# Side-chain swaps in a nanobody against Helmi_20270

The target was the bacterial UPF0235 protein Helmi_20270.

Target sequence: MGWIQEQPGGSIRFRIRVQPRASKNEVCGLLDDALKVRLTAPPVDGEANAACLQFIAKTLGLSRSQVRLVAGETSRLKTLEVEGVSAEDLRKRFDI

Starting nanobody, numbered sequentially along the chain: EVQLLESGGGEVQPGGSLRLSCAASGFTFSDYYMSWYRQAPGKQREWVSTISTRGSTAYAESVKGRFTISRDNAKNTLYLQMSSLRAEDTAVYYCARDPEGDDMYDPDDYMDVWGQGTLVTVKP

This is the structural model for those sequences.
Amino acid sequence: MGWIQEQPGGSIRFRIRVQPRASKNEVCGLLDDALKVRLTAPPVDGEANAACLQFIAKTLGLSRSQVRLVAGETSRLKTLEVEGVSAEDLRKRFDI
Amino acid sequence: EVQLLESGGGEVQPGGSLRLSCAASGFTFSDYYMSWYRQAPGKQREWVSTISTRGSTAYAESVKGRFTISRDNAKNTLYLQMSSLRAEDTAVYYCARDPEGDDMYDPDDYMDVWGQGTLVTVKP
Repeated sequence: MGWIQEQPGGSIRFRIRVQPRASKNEVCGLLDDALKVRLTAPPVDGEANAACLQFIAKTLGLSRSQVRLVAGETSRLKTLEVEGVSAEDLRKRFDI
Repeated sequence: EVQLLESGGGEVQPGGSLRLSCAASGFTFSDYYMSWYRQAPGKQREWVSTISTRGSTAYAESVKGRFTISRDNAKNTLYLQMSSLRAEDTAVYYCARDPEGDDMYDPDDYMDVWGQGTLVTVKP
């Protein structure tokens, strides 16, 4: 039940909190009920969302098409959906 | 008016320990996420650790298992307990206030208040 929500079709939803303009892309860990993610991308255009999804896909070993933004297009608090990864593997890949 | 003052830095041998403190004033300390950053000579400032308002913690991979962030809201103080120190931990350490809960980002910097830093030197 925690911070990950498994969906009926086997996909997984979870929340992230984005820190833009960071010195490097990194997954920082779970803070409260959202995964903190630092991104080098600036927050001033739509490319920050694309950079976020690409970084999450790379971290999980997934293709970009397996990761989508469900909510939070204009917010640092975002809901993502991923498919093709188990909850166990996801936690291992995020080191949580 | 908002001020952050780090202390506790110094010289230490490899494998040693230090405890850094950051005294906060001029704001409601318990309402903010707080972070430690560090900057080694000639390098970019890097994130070390963050603690949430509820006490949840996260760490950079390079310091996991060796550093512990904590806060004492009654004393308006942030701490970093460092152990198993290595030469690569040599840096100026800064505490920072995190403006959580706002969708609007400063395009130049995400953190809005920084201390002046405290130097940690781990002898080679």

All structures and effects described here were computed, and none was confirmed by experiment.

## p.Tyr33Ile, p.Tyr59Trp and p.Tyr110Ile

Together, p.Tyr33Ile, p.Tyr59Trp and p.Tyr110Ile made the binder far inferior to its parent, the starting design, in predicted binding. In the parent, Tyr33 of CDR1 lay against target Leu31 and hydrogen-bonded to target Asp32. Tyr110 of CDR3 met target Gln19 and hydrogen-bonded to target Lys36, while Tyr59 of CDR2 only grazed target Cys28. The variant could not be placed reliably, no single swap could be blamed, and the parent was kept.

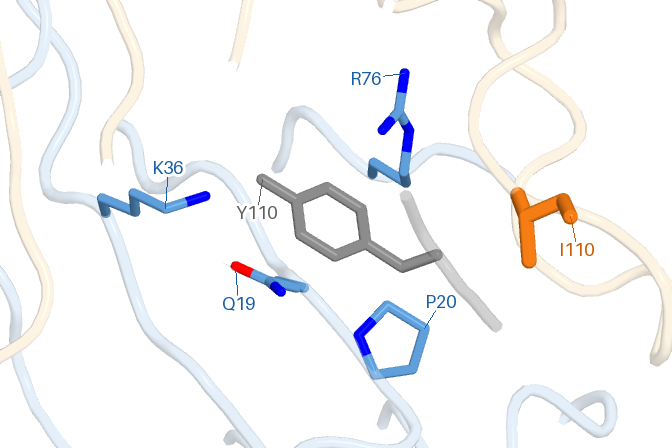
The p.Tyr110Ile swap, with the old side chain gray, the new one orange, and target Gln19, Pro20, Lys36 and Arg76 blue. In every panel, a dashed line is a polar contact in that particular model; only those that persist from model to model count as bonds in the text.

## p.Glu100Ser

The computed effect of p.Glu100Ser was favorable for binding. The CDR3 glutamate had formed a salt bridge with target Arg17. Serine instead made a backbone hydrogen bond to that arginine and a hydrogen bond to target Lys36, and binder Asp103 gained contact with target Leu77. The smaller residue may have let the loop settle better. This variant became the parent.

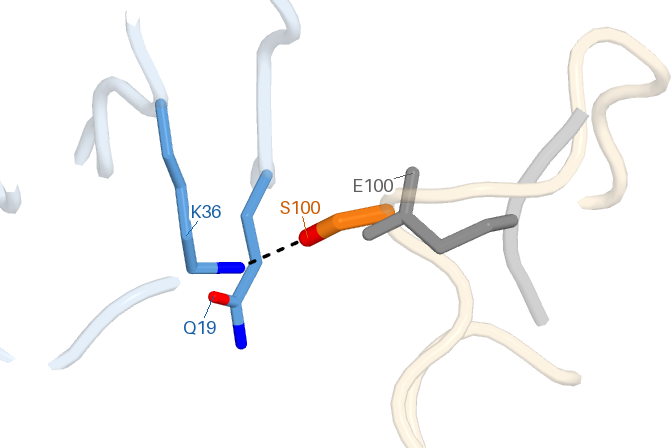
The p.Glu100Ser swap near target Gln19 and Lys36, with the old binder laid onto the new pose.

## p.Tyr33Phe, p.Asp98Glu and p.Tyr110Asp

The combination of p.Tyr33Phe, p.Asp98Glu and p.Tyr110Asp was predicted to improve binding greatly. Without its hydroxyl, binder residue 33 lost the hydrogen bond to target Asp32, but its ring lay against target Arg17, Leu31 and Asp32. Binder Glu98 kept the salt bridge to target Lys36 on a longer side chain. Binder Tyr110 had by now rested on target Arg21, whereas the aspartate found no lasting partner.

Elsewhere in CDR3, Ser100 lost its hydrogen bonds to the target, but Gly101 and Asp102 gained backbone hydrogen bonds with target Arg76, and Met104 reached target Val18. This resettling may explain the gain, which belonged to the swaps jointly. All three passed into the new parent.

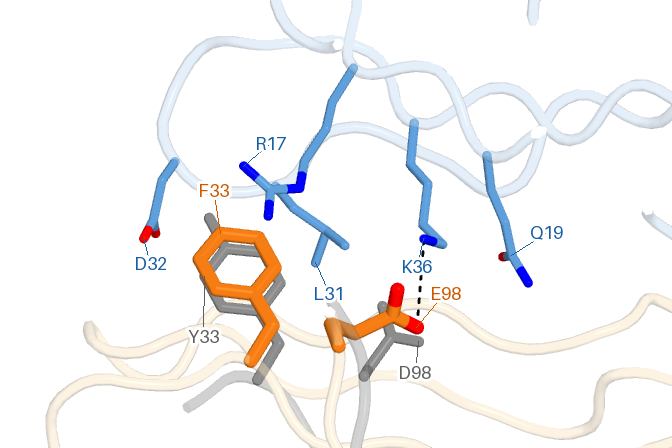
The p.Tyr33Phe and p.Asp98Glu swaps among target Arg17, Gln19, Leu31, Asp32 and Lys36.

## p.Asp103Tyr

With p.Asp103Tyr, predicted affinity stayed about where it was. The CDR3 aspartate had only brushed target Thr74 and Arg76. Tyrosine leaned on that threonine, but binder Met104 lost contact with target Pro20, perhaps offsetting the gain. The swap was not retained.

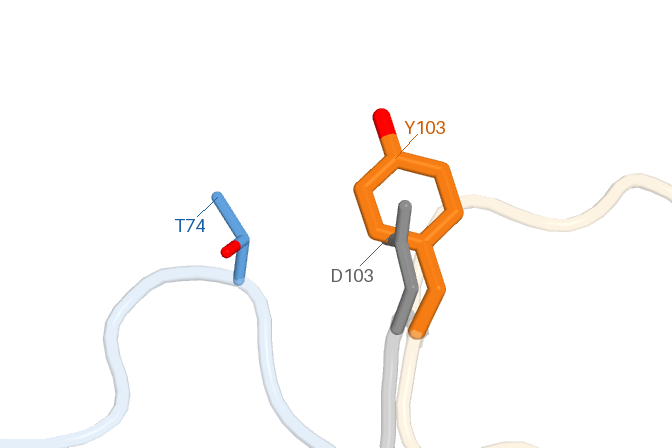
The p.Asp103Tyr swap beside target Thr74.

## p.Asp103Glu

With p.Asp103Glu, the modelled binder gripped the target about as well as before. Glutamate preserved the charge and replaced glancing contacts with a backbone hydrogen bond to target Arg76. Since neither a ring nor a longer acid mattered much, this side chain appeared peripheral. The parent stood.

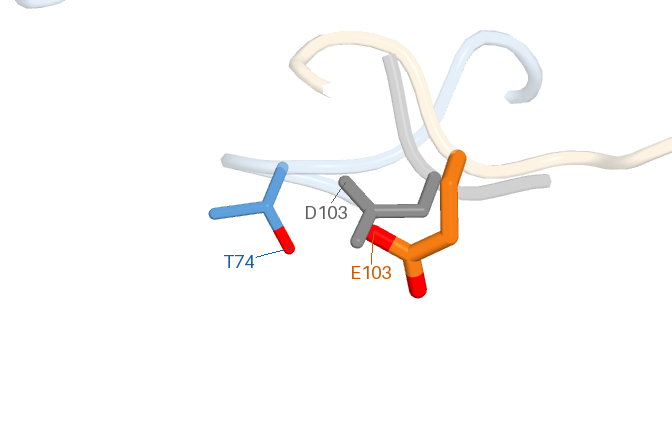
The p.Asp103Glu swap beside target Thr74.

## p.Phe33Trp, p.Met104Leu and p.Met111Ile

The swaps p.Phe33Trp, p.Met104Leu and p.Met111Ile left predicted binding on par with the parent's. Tryptophan covered the same target residues as phenylalanine. Binder Met104 had nestled among target Val18, Pro20, Ala48, Arg76 and Lys78; leucine traded Ala48 and Lys78 for Ser75 and kept the main-chain hydrogen bond with target Thr74. Binder residue 111 skimmed target Gln19 in either form. Similar chemistry apparently preserved the fit, and the parent was kept.

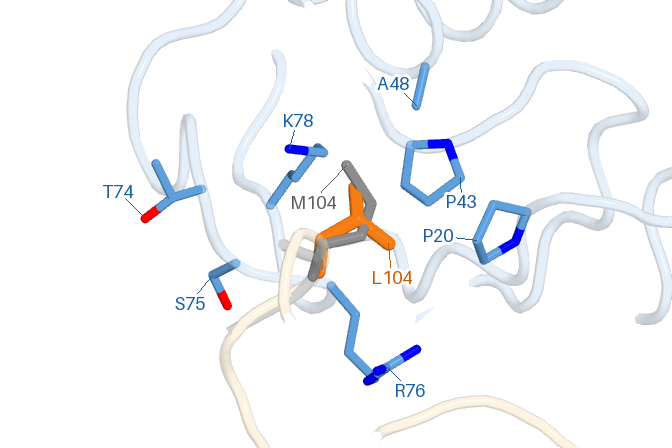
The p.Met104Leu swap among target Pro20, Ala48, Thr74, Ser75, Arg76 and Lys78.

## p.Gly101Gln

The p.Gly101Gln swap was predicted to leave binding much as it was. The CDR3 glycine had made a backbone hydrogen bond to target Arg76. Glutamine made backbone bonds with target Ser75 and Arg76 and lay against target Arg17. Other gains came with losses, including the hydrogen bond from binder Ser56 to target Asp32, so the changes may have cancelled. The swap was set aside.

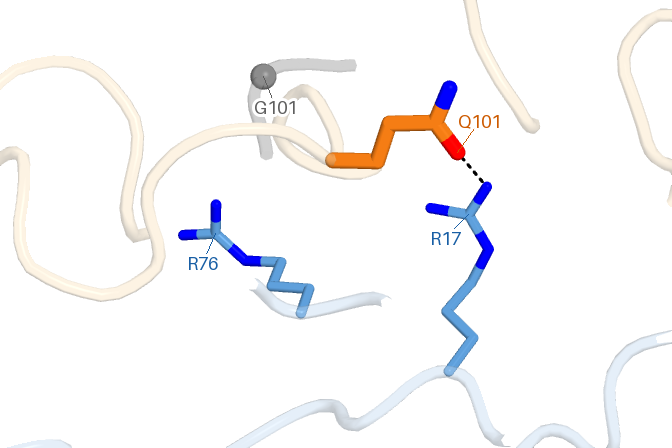
The p.Gly101Gln swap with target Arg17 and Arg76.

## p.Tyr59Trp

With p.Tyr59Trp alone, predicted affinity fell. Both rings scarcely reached target Cys28, and binder Glu98 even gained a salt bridge with target Arg17, so the contacts did not explain the decline. The parent kept its tyrosine.

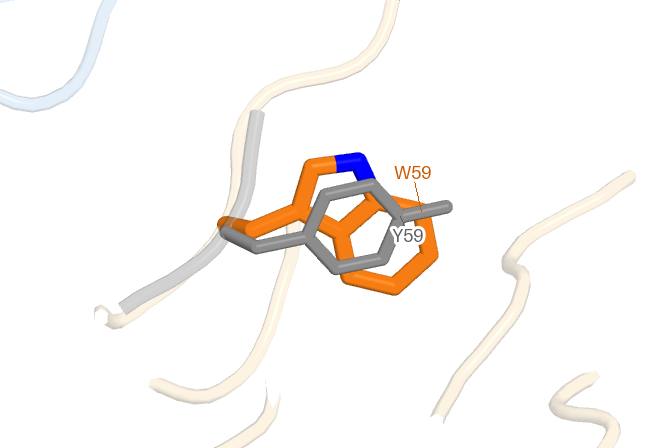
The p.Tyr59Trp swap, with no target residue close enough to be drawn.

## p.Arg54Gln, p.Met104Asp and p.Tyr105Ile

With p.Arg54Gln, p.Met104Asp and p.Tyr105Ile, the binder's modelled grip was worse. In CDR2, glutamine still touched target Asp32 but lacked arginine's salt bridges to target Asp32 and Asp33. Binder Asp104 lost methionine's packing, as might be expected of a short, charged group in a partly nonpolar site.

Binder Tyr105 had rested on target Pro43, Val44 and Thr74 and hydrogen-bonded to the backbone of target Gly46; isoleucine made only faint contacts. Any of these losses could have contributed, and the parent remained.

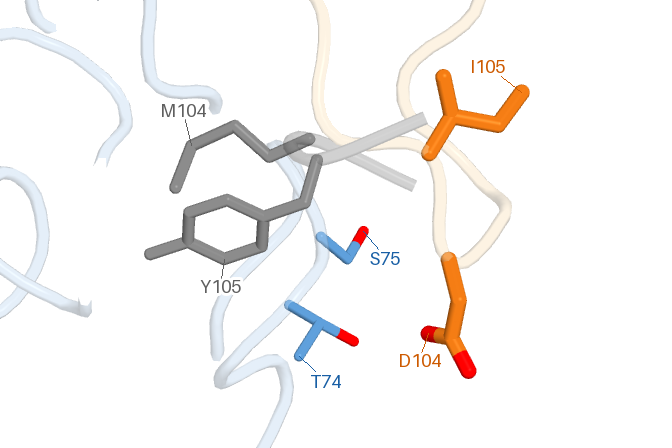
The p.Met104Asp and p.Tyr105Ile swaps near target Thr74 and Ser75, with the old binder laid onto the new pose.

## p.Phe33Arg, p.Tyr59Pro and p.Tyr105Val

Together, p.Phe33Arg, p.Tyr59Pro and p.Tyr105Val made the binder far inferior to the parent in predicted binding. Binder Arg33 brought a positive charge up against target Arg17 and lost the packing with target Leu31 and Asp32. Binder Val105 held no stable contact, and Pro59 stayed marginal. Charge repulsion and the loss of aromatic surface were plausible causes, though they could not be separated. The variant was dropped.

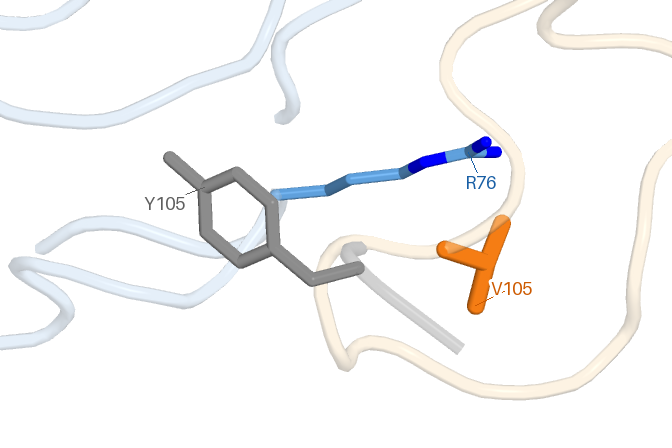
The p.Tyr105Val swap near target Arg76, with the old binder laid onto the new pose.

## p.Arg54Asn

The computed effect of p.Arg54Asn was roughly neutral for binding. Asparagine gave up the salt bridges to target Asp32 and Asp33 but still touched the former and hydrogen-bonded to it. Binder Asp110 also paired with target Arg21, and binder Asp112 bonded to target Gln19. The arginine's charge thus seemed dispensable, at least with such compensation. The parent was unchanged.

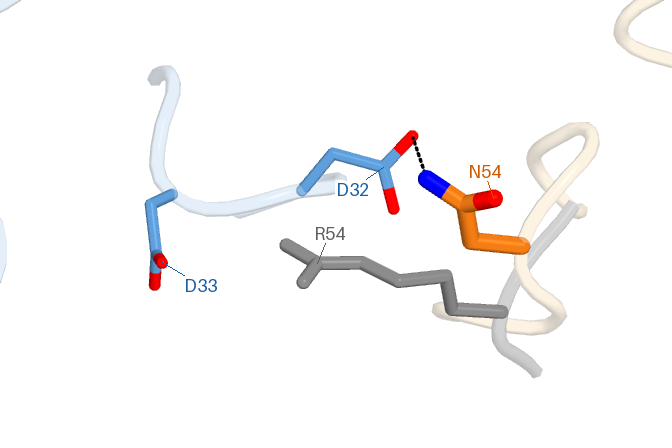
The p.Arg54Asn swap with target Asp32 and Asp33.

## p.Met104Ser

The p.Met104Ser swap was predicted to weaken binding. Serine merely grazed target Thr74 and Arg76, losing both methionine's broad packing and its main-chain hydrogen bond. Binder Gly101 and Asp102 also lost their bonds to target Arg76. Given the results with leucine and aspartate, a sizeable hydrophobic side chain here probably anchored the surrounding loop. Methionine was retained.

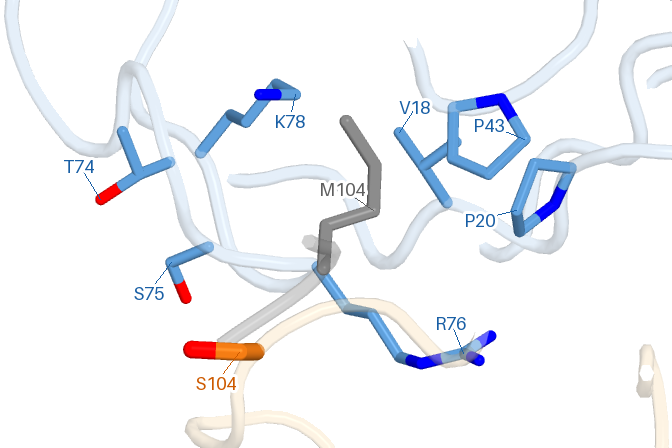
The p.Met104Ser swap among target Val18, Pro20, Thr74, Arg76 and Lys78.

## p.Ser56Thr, p.Glu98Thr and p.Tyr105Phe

With p.Ser56Thr, p.Glu98Thr and p.Tyr105Phe, predicted affinity fell steeply. No trustworthy complex emerged, leaving only the parent's contacts as clues. Binder Thr98 lacked the charge that had paired with target Lys36, and Phe105 lacked the hydroxyl suited to bonding with target Gly46. Binder Thr56 added a methyl group where serine had met target Leu31 and Asp32. Their separate effects were unresolved, and none was carried forward.

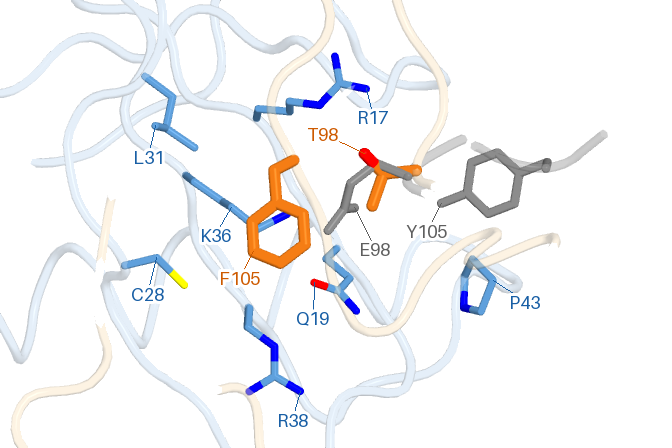
The p.Tyr105Phe and p.Glu98Thr swaps laid onto the parent's pose, with target Arg17, Gln19, Lys36, Arg38 and Pro43.

## p.Ser52Lys, p.Ser100Leu and p.Asp109Pro

With p.Ser52Lys, p.Ser100Leu and p.Asp109Pro, the binder was predicted to grip far worse, and its position on the target became uncertain. In the parent, Ser52 of CDR2 sat against target Leu31 and bonded to target Asp32, Ser100 had no regular partner, and Asp109 formed a salt bridge with target Arg76. Lysine may have been too bulky despite its complementary charge, or proline may have distorted CDR3. The parent stood.

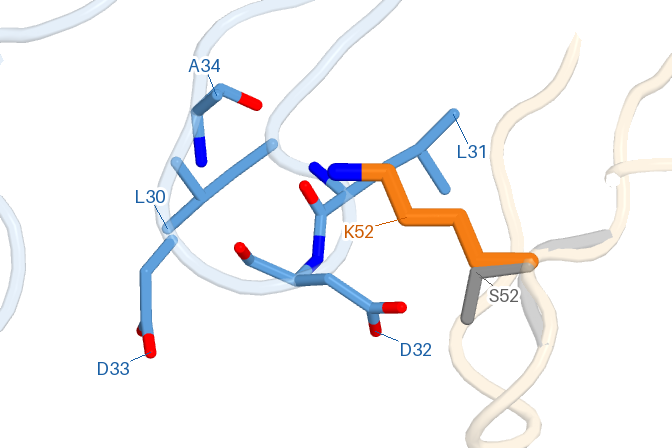
The p.Ser52Lys swap laid onto the parent's pose, beside target Leu30, Leu31, Asp32 and Asp33.

## p.Asp102Arg

The p.Asp102Arg swap left the binder on par with the parent in predicted binding. Aspartate had made backbone hydrogen bonds with target Ser75 and Arg76, whereas arginine hardly met the target. Neighboring binder Gly101 took over equivalent bonds, which may explain why a charge reversal was tolerated. The swap was not adopted.

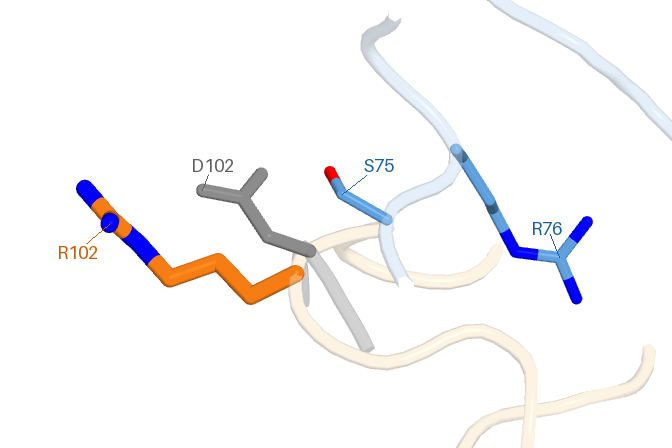
The p.Asp102Arg swap with target Ser75 and Arg76.

## p.Asp109Tyr

The computed effect of p.Asp109Tyr was about neutral for binding. The salt bridge to target Arg76 gave way to packing against target Pro20, while binder Met104 lost contact with target Val18 and Pro20. One interaction seemed to substitute for others, and the parent was kept.

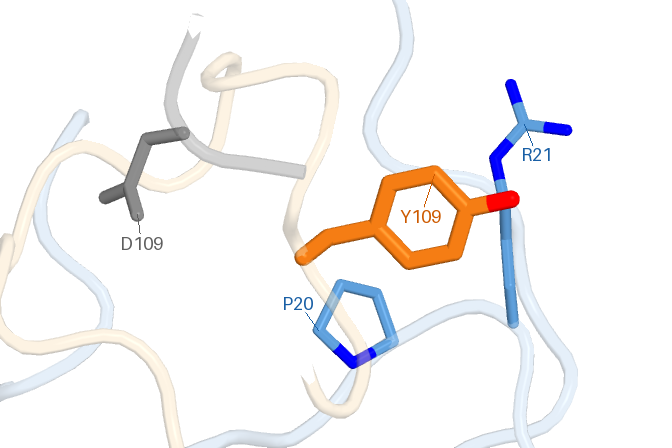
The p.Asp109Tyr swap near target Pro20 and Arg21, with the old binder laid onto the new pose.

## p.Phe33Asn, p.Arg54His and p.Glu98Asn

The combination of p.Phe33Asn, p.Arg54His and p.Glu98Asn was predicted to weaken binding greatly, and it gave no dependable arrangement of the complex. The swaps removed the ring that covered target Arg17, Leu31 and Asp32, the arginine paired with target Asp32 and Asp33, and the acid paired with target Lys36. Because binder position 54 had tolerated asparagine, the other two swaps were likelier causes, although neither was isolated. The parent remained.

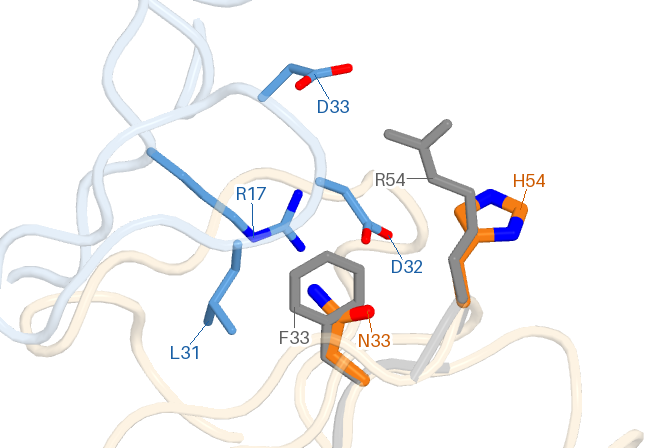
The p.Arg54His and p.Phe33Asn swaps laid onto the parent's pose, with target Arg17, Leu31, Asp32 and Asp33.

## The resulting design and the target's preferences

The best design carried p.Tyr33Phe, p.Asp98Glu, p.Glu100Ser and p.Tyr110Asp. Its predicted binding was far better than the starting nanobody's, and its interface was modelled with moderate confidence.

Final sequence: EVQLLESGGGEVQPGGSLRLSCAASGFTFSDYFMSWYRQAPGKQREWVSTISTRGSTAYAESVKGRFTISRDNAKNTLYLQMSSLRAEDTAVYYCAREPSGDDMYDPDDDMDVWGQGTLVTVKP

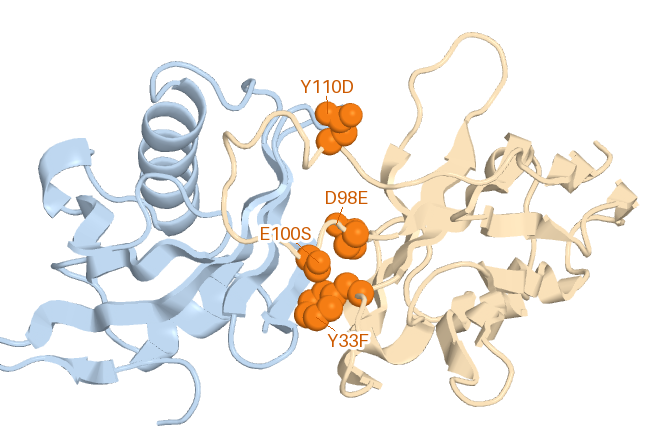
The whole final complex, with the target pale blue, the binder pale orange and the side chains that differ from the start as orange spheres.

The predictions favored an aromatic ring at binder position 33, over target Arg17, Leu31 and Asp32. Beside it, the small polar binder residues Ser52, Thr53 and Ser56 hydrogen-bonded to target Asp32. In CDR3, the predictions favored an acid at 98 facing target Lys36, a sizeable hydrophobic residue at 104 against target Val18 and Pro20, and tyrosine at 105 over target Pro43 and Val44, with the loop's backbone bonded along target Thr74 to Arg76. Of these side-chain preferences, only that at 104 was tested by a single swap.

Binder positions 54, 101, 102, 103 and 109 accepted the single swaps tried, without predicted gain. The predictions argued against serine at 104 and tryptophan at 59. Less directly, from combined swaps, they argued against a positive or nonaromatic residue at 33, bulk at 52, a neutral residue at 98, an acid at 104 and replacement of the tyrosine at 105.